# Side-chain preferences of a minibinder for a PH domain-containing protein

A tryptophan on a helical stretch is the most distinctive residue of this site. It lies among two prolines and a phenylalanine, beside strands rich in leucine and valine. The target is a Pleckstrin Homology (PH) domain-containing protein from Pseudonocardiaceae, possibly represented here by a single domain.

Target sequence: MATVEVDRRAVRVLLKPWERPFAGGRARLVLAREVITKVQRVNRPTRAAAAPGGRAGLLVTGVLKLGRWGIGTGTSRFVSVRRWMPAIRLVVDRETAGELGYDELLISTKDVDELIAALGSASVPESG

The binder is a 63-residue miniprotein with three helices and a short strand.

Starting design: SAEEELNREAHELVDRLKDVSRKNPILFDLDASDETLANSARASPEFFEYIKFHVRKAEAALQ

The predicted pose of the binder on its target:
């Protein structure tokens, strides 16, 4: 599973070796906190509504998604999600999205509520 | 060598993935280059076994 770390200045998504080829070979995705415009907990991230649109990646229905989602929708997402593991959804500003190559990240990871609290979320949280 | 065997196994899994995806895209869908898939499979034997398990399940569902 990818690891998500948050500190005062940045959010760092640390990709496992098998995830890196699906993210252009990058070992990590680093975002300044100020470029994140929305943060959301997603409880069922393998469902189609969580990442609509076409894909360039790997889908095992109801189990996992890995790669780029959103083809044909105008929103590009890096997705690394597993069934029954909540995900954090991070939306980035337009300038950063152009540099990063993604408008959003959707990452199954542990401690999603703690990460959202650390980010001072402006999004609608998913209630536990 | 172990590296050569892993590379062959990765490509064989890629071929099986593509075959399952073609036959049942609702259960298993794949739209990535052979190189991306092979690189991912070679990077983690544990992830490779996890994917092989799900490929076998998808193949069984095709009957």
């Amino acid at each position: 599973m990818a690891t998500v770390e948050v500190d005062r200045r940045a959010v760092r998504v640390l990709l496992k070796p098998w995830e890196r080829p699906f993210a252009g070979g990058r070992a990590r995705l680093v975002l300044a906190r100020e470029v994140i415009t929305k943060v959301q907990r997603v409880n069922r991230p393998t469902r189609a509504a969580a990442a609509p649109g076409g894909r360039a990646g790997l889908l095992v229905t109801g189990v996992l998604k890995l790669g780029r989602w959103g083809i044909g929708t105008g929103t590009s997402r890096f997705v690394s999600v597993r069934r029954w593991m909540p995900a954090i959804r991070l939306v980035v500003d337009r300038e950063t999205a152009g540099e990063l190559g993604y408008d959003e990240l959707l990452i199954s990871t542990k401690d999603v509520d703690e990460l959202i609290a650390a980010l001072g979320s402006a999004s609608v949280p998913e209630s536990g | 060598s172990a590296e050569e065997e892993l590379n062959r196994e990765a490509h064989e899994l890629v071929d099986r993935l593509k075959d399952v995806s073609r036959k049942n895209p609702i259960l298993f869908d794949l739209d990535a280059s052979d190189e991306t898939l092979a690189n991912s499979a070679r990077a983690s034997p544990e992830f490779f076994e996890y994917i092989k398990f799900h490929v076998r399940k998808a193949e069984a569902a095709l009957q």

Every structure and effect described here comes from computational prediction, and none is measured. Each step makes one or two swaps in the parent, the best binder design up to that point.

## 1. F28W

Predicted binding affinity following F28W turns out lower. F28 sits on the binder's strand and rests against target L58 and V60. Tryptophan keeps the aromatic character but adds a second ring, and the variant has no reliable placement on the target. The larger side chain may fit poorly beside the paired strands, and the parent keeps F28.

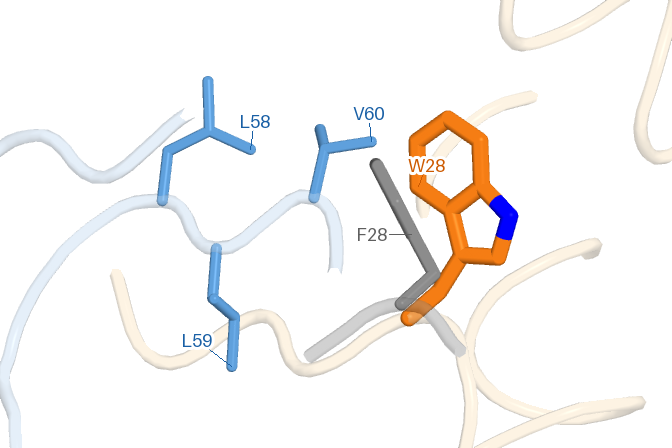
F28W near target L58, L59 and V60, with the old side chain gray, the new one orange and target residues blue. Here and below, any dashes link polar atoms that lie close in one sampled model; some don't hold up in repeat predictions, and the text doesn't count them.

## 2. F28P and H54E

F28P with H54E is a probable wash for modelled binding. Proline gives up the packing on target L58 and V60 and only grazes L59. On helix 3, H54 touches target V60 and V63, whereas glutamate reaches only V60. Binder L27 also loses its backbone pairing with target T61, and binder D29 its packing on target L59. These losses do not explain the level result, and neither swap is kept.

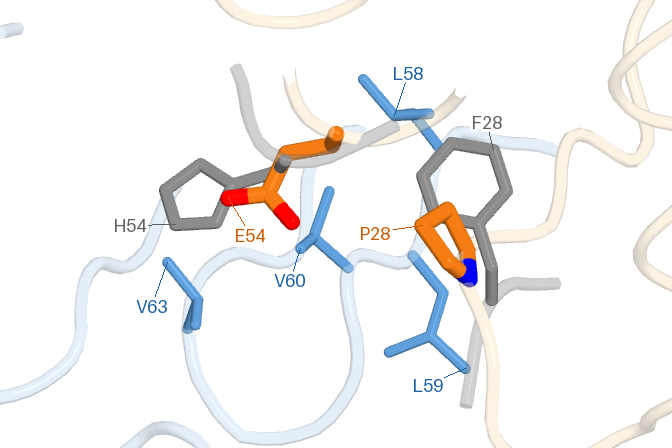
F28P and H54E with target L58, L59, V60 and V63.

## 3. F47A

The call for F47A is that predicted binding is down. F47, on helix 3, packs against target W18, pairing two broad hydrophobic rings. Alanine leaves only a methyl group, which probably cannot cover the tryptophan. No dependable complex emerges, and the parent stands.

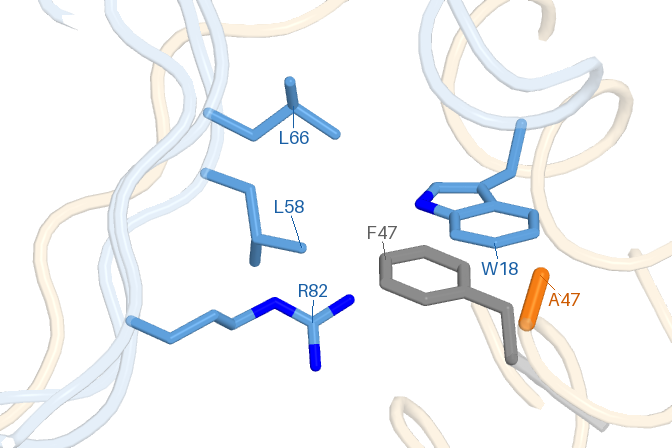
F47A laid onto the parent's pose, with target W18, L58, L66 and R82.

## 4. S40L and I51Y

S40L with I51Y is likely a setback for computed binding. S40, on helix 2, hydrogen-bonds to the backbone of target W18 and nestles against W18 and F22, while I51, on helix 3, only brushes target L58 and L64. Leucine lacks the hydroxyl and both swaps add bulk, so either could account for the variant's uncertain placement. Both are dropped.

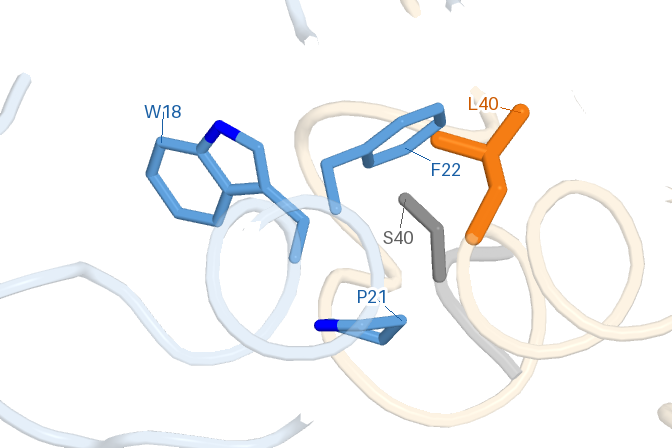
S40L laid onto the parent's pose, with target W18, P21 and F22.

## 5. Y50G

Expected affinity after Y50G comes out lower. Y50, on helix 3, lies against target L64 and R82, where its ring suits both a leucine and the long arm of an arginine. Glycine removes that surface and tends to loosen helices, and either effect may contribute. The variant finds no clear docking position, so Y50 stays.

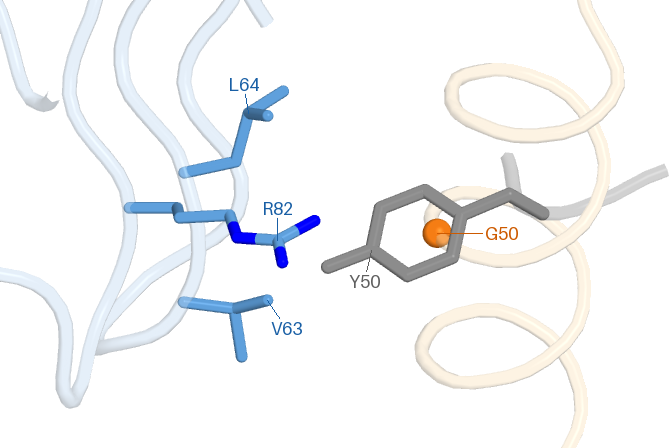
Y50G with target V63, L64 and R82.

## 6. S40W

S40W is a probable impairment to modelled binding. The largest side chain replaces a serine tucked against target W18 and F22, and the binder's position becomes uncertain. Since this swap is made alone, it suggests that position 40 needs a small side chain, a hydroxyl for the target backbone, or both. The parent is unchanged.

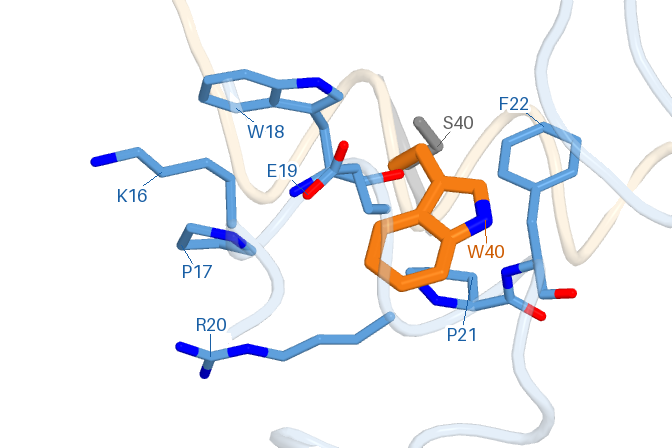
S40W laid onto the parent's pose, with target K16 through F22.

## 7. D29E and A60K

For D29E with A60K, the call is that computed binding is flat. On the binder's strand, glutamate does what aspartate does: it forms a salt bridge with target R55, packs against R55 and L59, and pairs with the L59 backbone. Position 60, on helix 3, has no steady target contact as either residue. Binder F47 gains a contact with target L58, but the largely conserved chemistry fits the level result. Neither swap is carried forward.

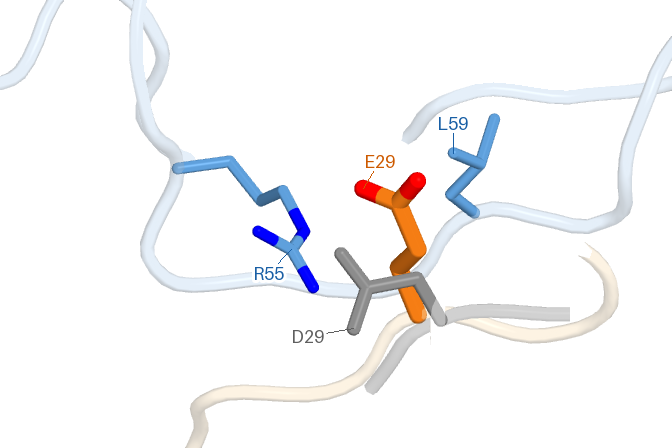
D29E with target R55 and L59.

## 8. L27F and F47Y

L27F with F47Y is predicted to be a setback. L27, in the loop before the strand, hydrogen-bonds to target T61 through its backbone, which phenylalanine could in principle also do. Tyrosine adds a polar hydroxyl to the ring that meets target W18, and burying it may be costly. The variant lacks a trustworthy pose and is set aside, with neither swap singled out as the cause.

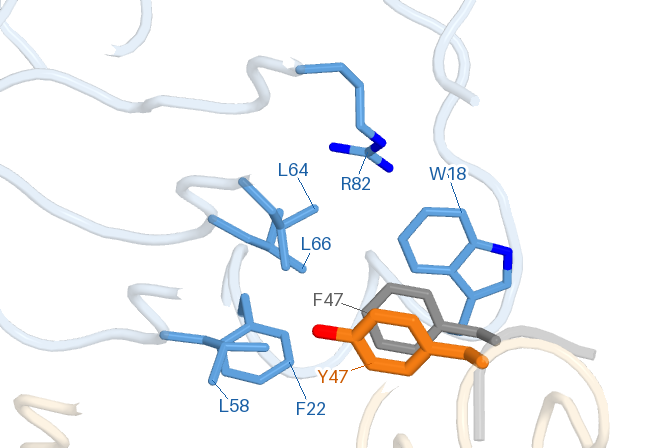
F47Y with target W18, F22, L58, L64, L66 and R82.

## 9. F47M

Computed affinity following F47M turns out lower. Methionine is hydrophobic and fairly large, but it offers target W18 a flexible chain in place of a flat ring, and the complex is no longer well defined. Hydrophobicity alone appears insufficient here, and the parent retains F47.

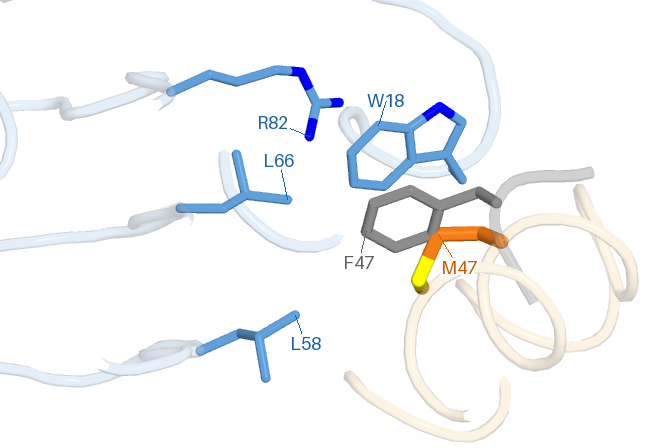
F47M with target W18, L58, L66 and R82.

## 10. L37V and F47V

L37V with F47V probably impairs predicted binding. L37, on helix 2, leans on target F22, as binder F47 does on target W18. Valine is shorter than either and less at home in a helix, so both contacts may suffer, although their shares cannot be separated. No convincing arrangement results, and the pair is discarded.

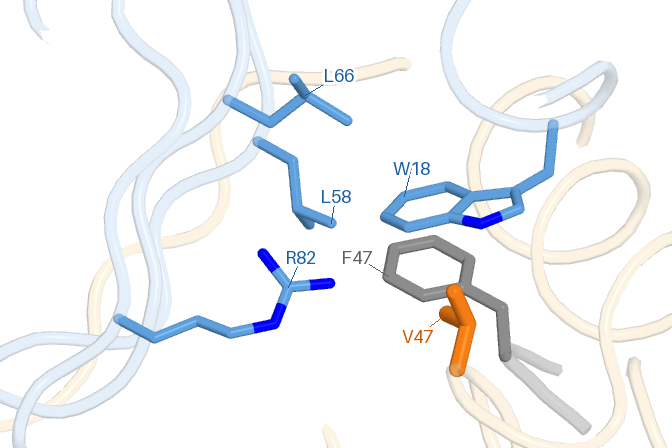
F47V with target W18, L58, L66 and R82.

## 11. A32S and A43L

The prediction for A32S with A43L is that binding is down. A32, in the loop after the strand, lightly touches target F22 and G57, while A43, on helix 2, sits against target P17. Serine brings polarity to a nonpolar spot, and leucine may crowd the proline. With the variant's placement unresolved, either remains a possible cause, and both alanines stay.

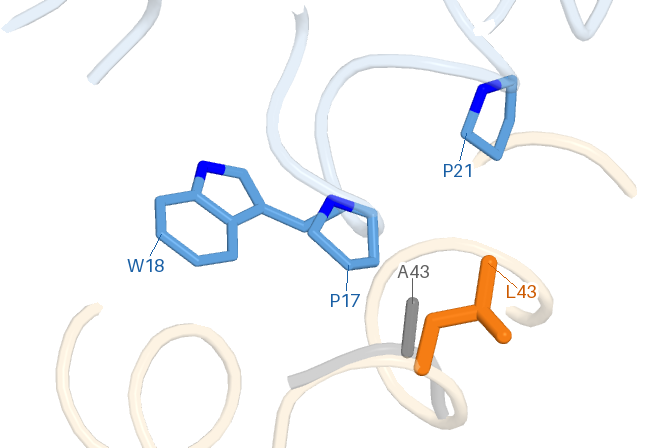
A43L with target P17, W18 and P21.

## 12. D31T

D31T is likely a large improvement in predicted binding. Just past the binder's strand, D31 rests on target A56 and pairs backbone to backbone with G57. Threonine loses the A56 packing but keeps the pairing, and its side chain hydrogen-bonds to the backbone of target R55 and G57. Neighbouring binder A32 now packs against target F22 and makes its own backbone bond with G57.

A hydroxyl can both donate and accept hydrogen bonds, whereas a carboxylate only accepts, and threonine favors an extended backbone. Both properties plausibly help fasten this end of the strand pairing. The variant becomes the parent.

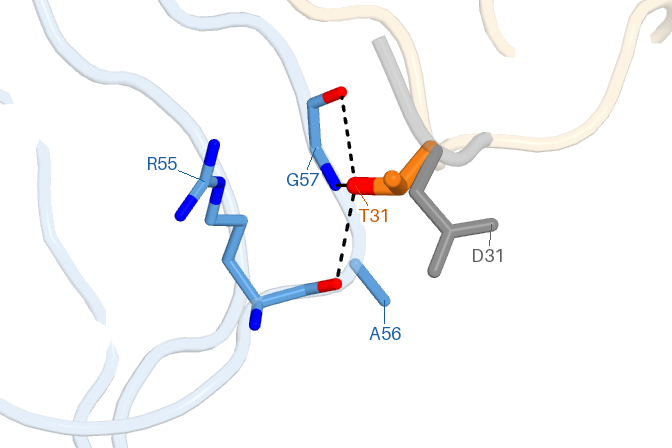
D31T with target R55, A56 and G57.

## 13. F28Q

Modelled affinity following F28Q turns out far lower than that of the new parent. There, F28 lies against target V60, but with glutamine the binder cannot be placed reliably. A polar amide is probably a poor partner for this aliphatic surface, and the swap is rejected.

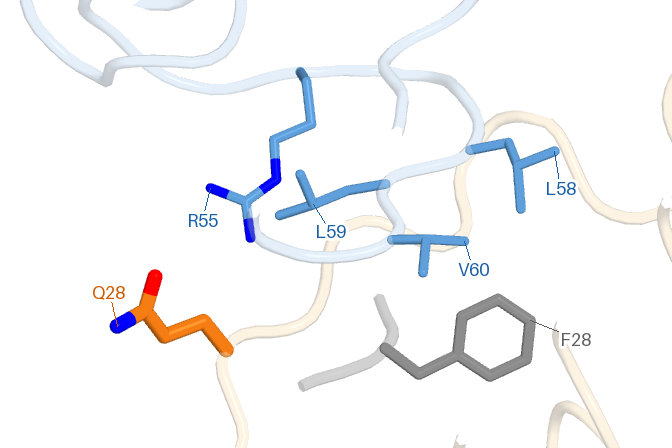
F28Q laid onto the parent's pose, with target R55, L58, L59 and V60.

## 14. S40N

S40N is a probable severe impairment to computed binding. Asparagine can form hydrogen bonds, yet the variant has no settled pose. Polarity is apparently not enough: the amide may be too large or wrongly shaped to reach the target W18 backbone while fitting beside F22, as serine does. S40 remains.

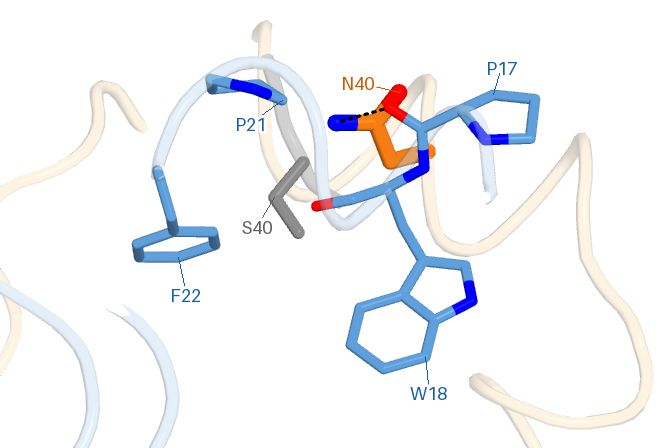
S40N with target P17, W18, P21 and F22.

## 15. F28I and D29S

The call for F28I with D29S is that predicted binding is sharply up. On the strand, isoleucine trades the packing on target V60 for glancing contacts with L58, L59 and V60. Serine replaces the salt bridge and packing on target R55 with a hydrogen bond, while keeping the backbone pairing and packing with L59. Elsewhere, binder L17 on helix 1 gains a contact with target L58, and binder Y50 regains one with target R82.

Isoleucine suits strands, and two smaller side chains may let the helices settle closer, but neither swap can be credited alone. Both join T31 in the new parent.

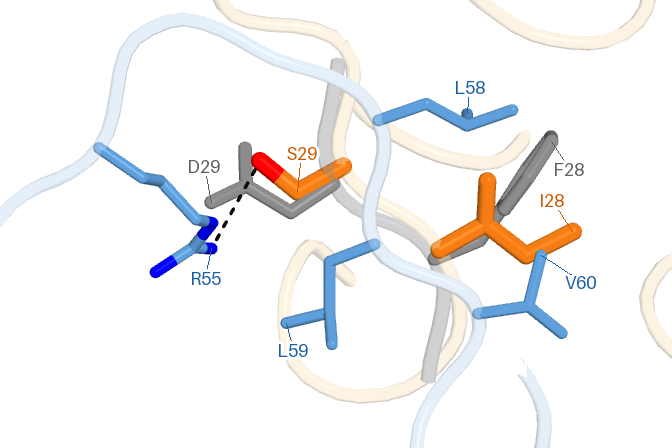
F28I and D29S with target R55, L58, L59 and V60.

## 16. S40L and Y50L

S40L with Y50L is expected to be a major setback for binding. Leucine at position 40 again removes the hydroxyl that bonds to the target W18 backbone, while at position 50 it removes the ring lying against target R82. No credible complex is predicted. The result agrees with the other serine replacements, though Y50L may contribute, and both swaps are dropped.

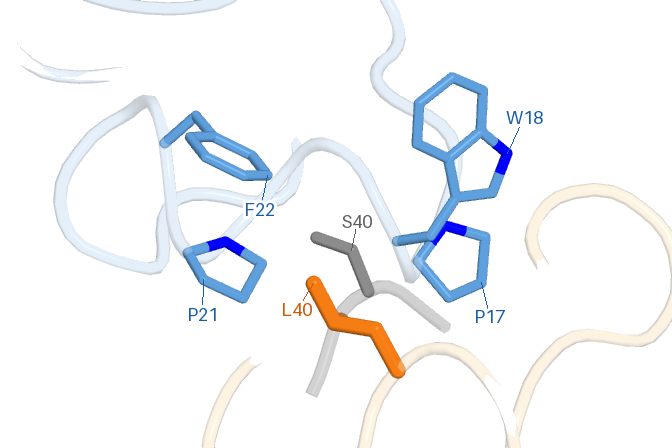
S40L with target P17, W18, P21 and F22.

## The resulting design and the target's preferences

The best design is that of step 15, which carries F28I, D29S and D31T. Its interface is modelled with confidence, and its predicted binding is far better than that of the starting design.

Final sequence: SAEEELNREAHELVDRLKDVSRKNPILISLTASDETLANSARASPEFFEYIKFHVRKAEAALQ

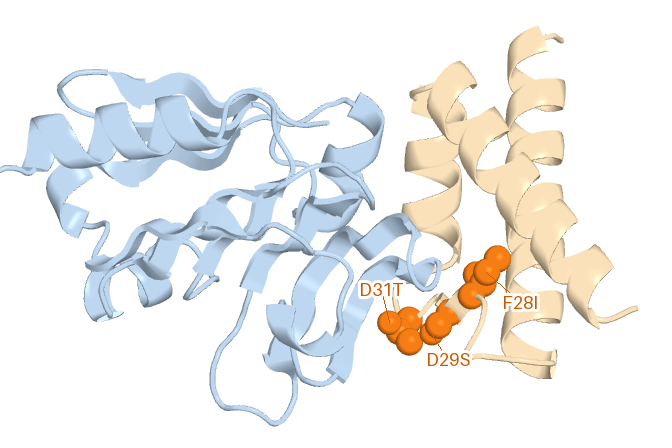
The whole final complex, with the target pale blue, the binder pale orange and the side chains changed by F28I, D29S and D31T as orange spheres.

The predictions favor a binder whose residues 26 to 32 make backbone hydrogen bonds with target G57, L59 and T61. Threonine at binder position 31, bonding to the target backbone, gives the clearest single gain. Isoleucine at 28 and serine at 29 are favored as a pair, so the salt bridge to target R55 appears dispensable. Tryptophan and glutamine are disfavored at 28, whereas proline is tolerated alongside H54E, which suggests a nonpolar residue of limited size.

Around target W18, the predictions favor a small hydroxyl-bearing serine at binder position 40 and a flat phenylalanine ring at 47, with tyrosine at 50 against target R82. Binder A32, L37 and A43 supply nonpolar packing on target F22 and P17, although their individual importance is untested. The swaps to avoid, on these predictions, are larger residues at 40, nonaromatic residues at 47 and glycine at 50.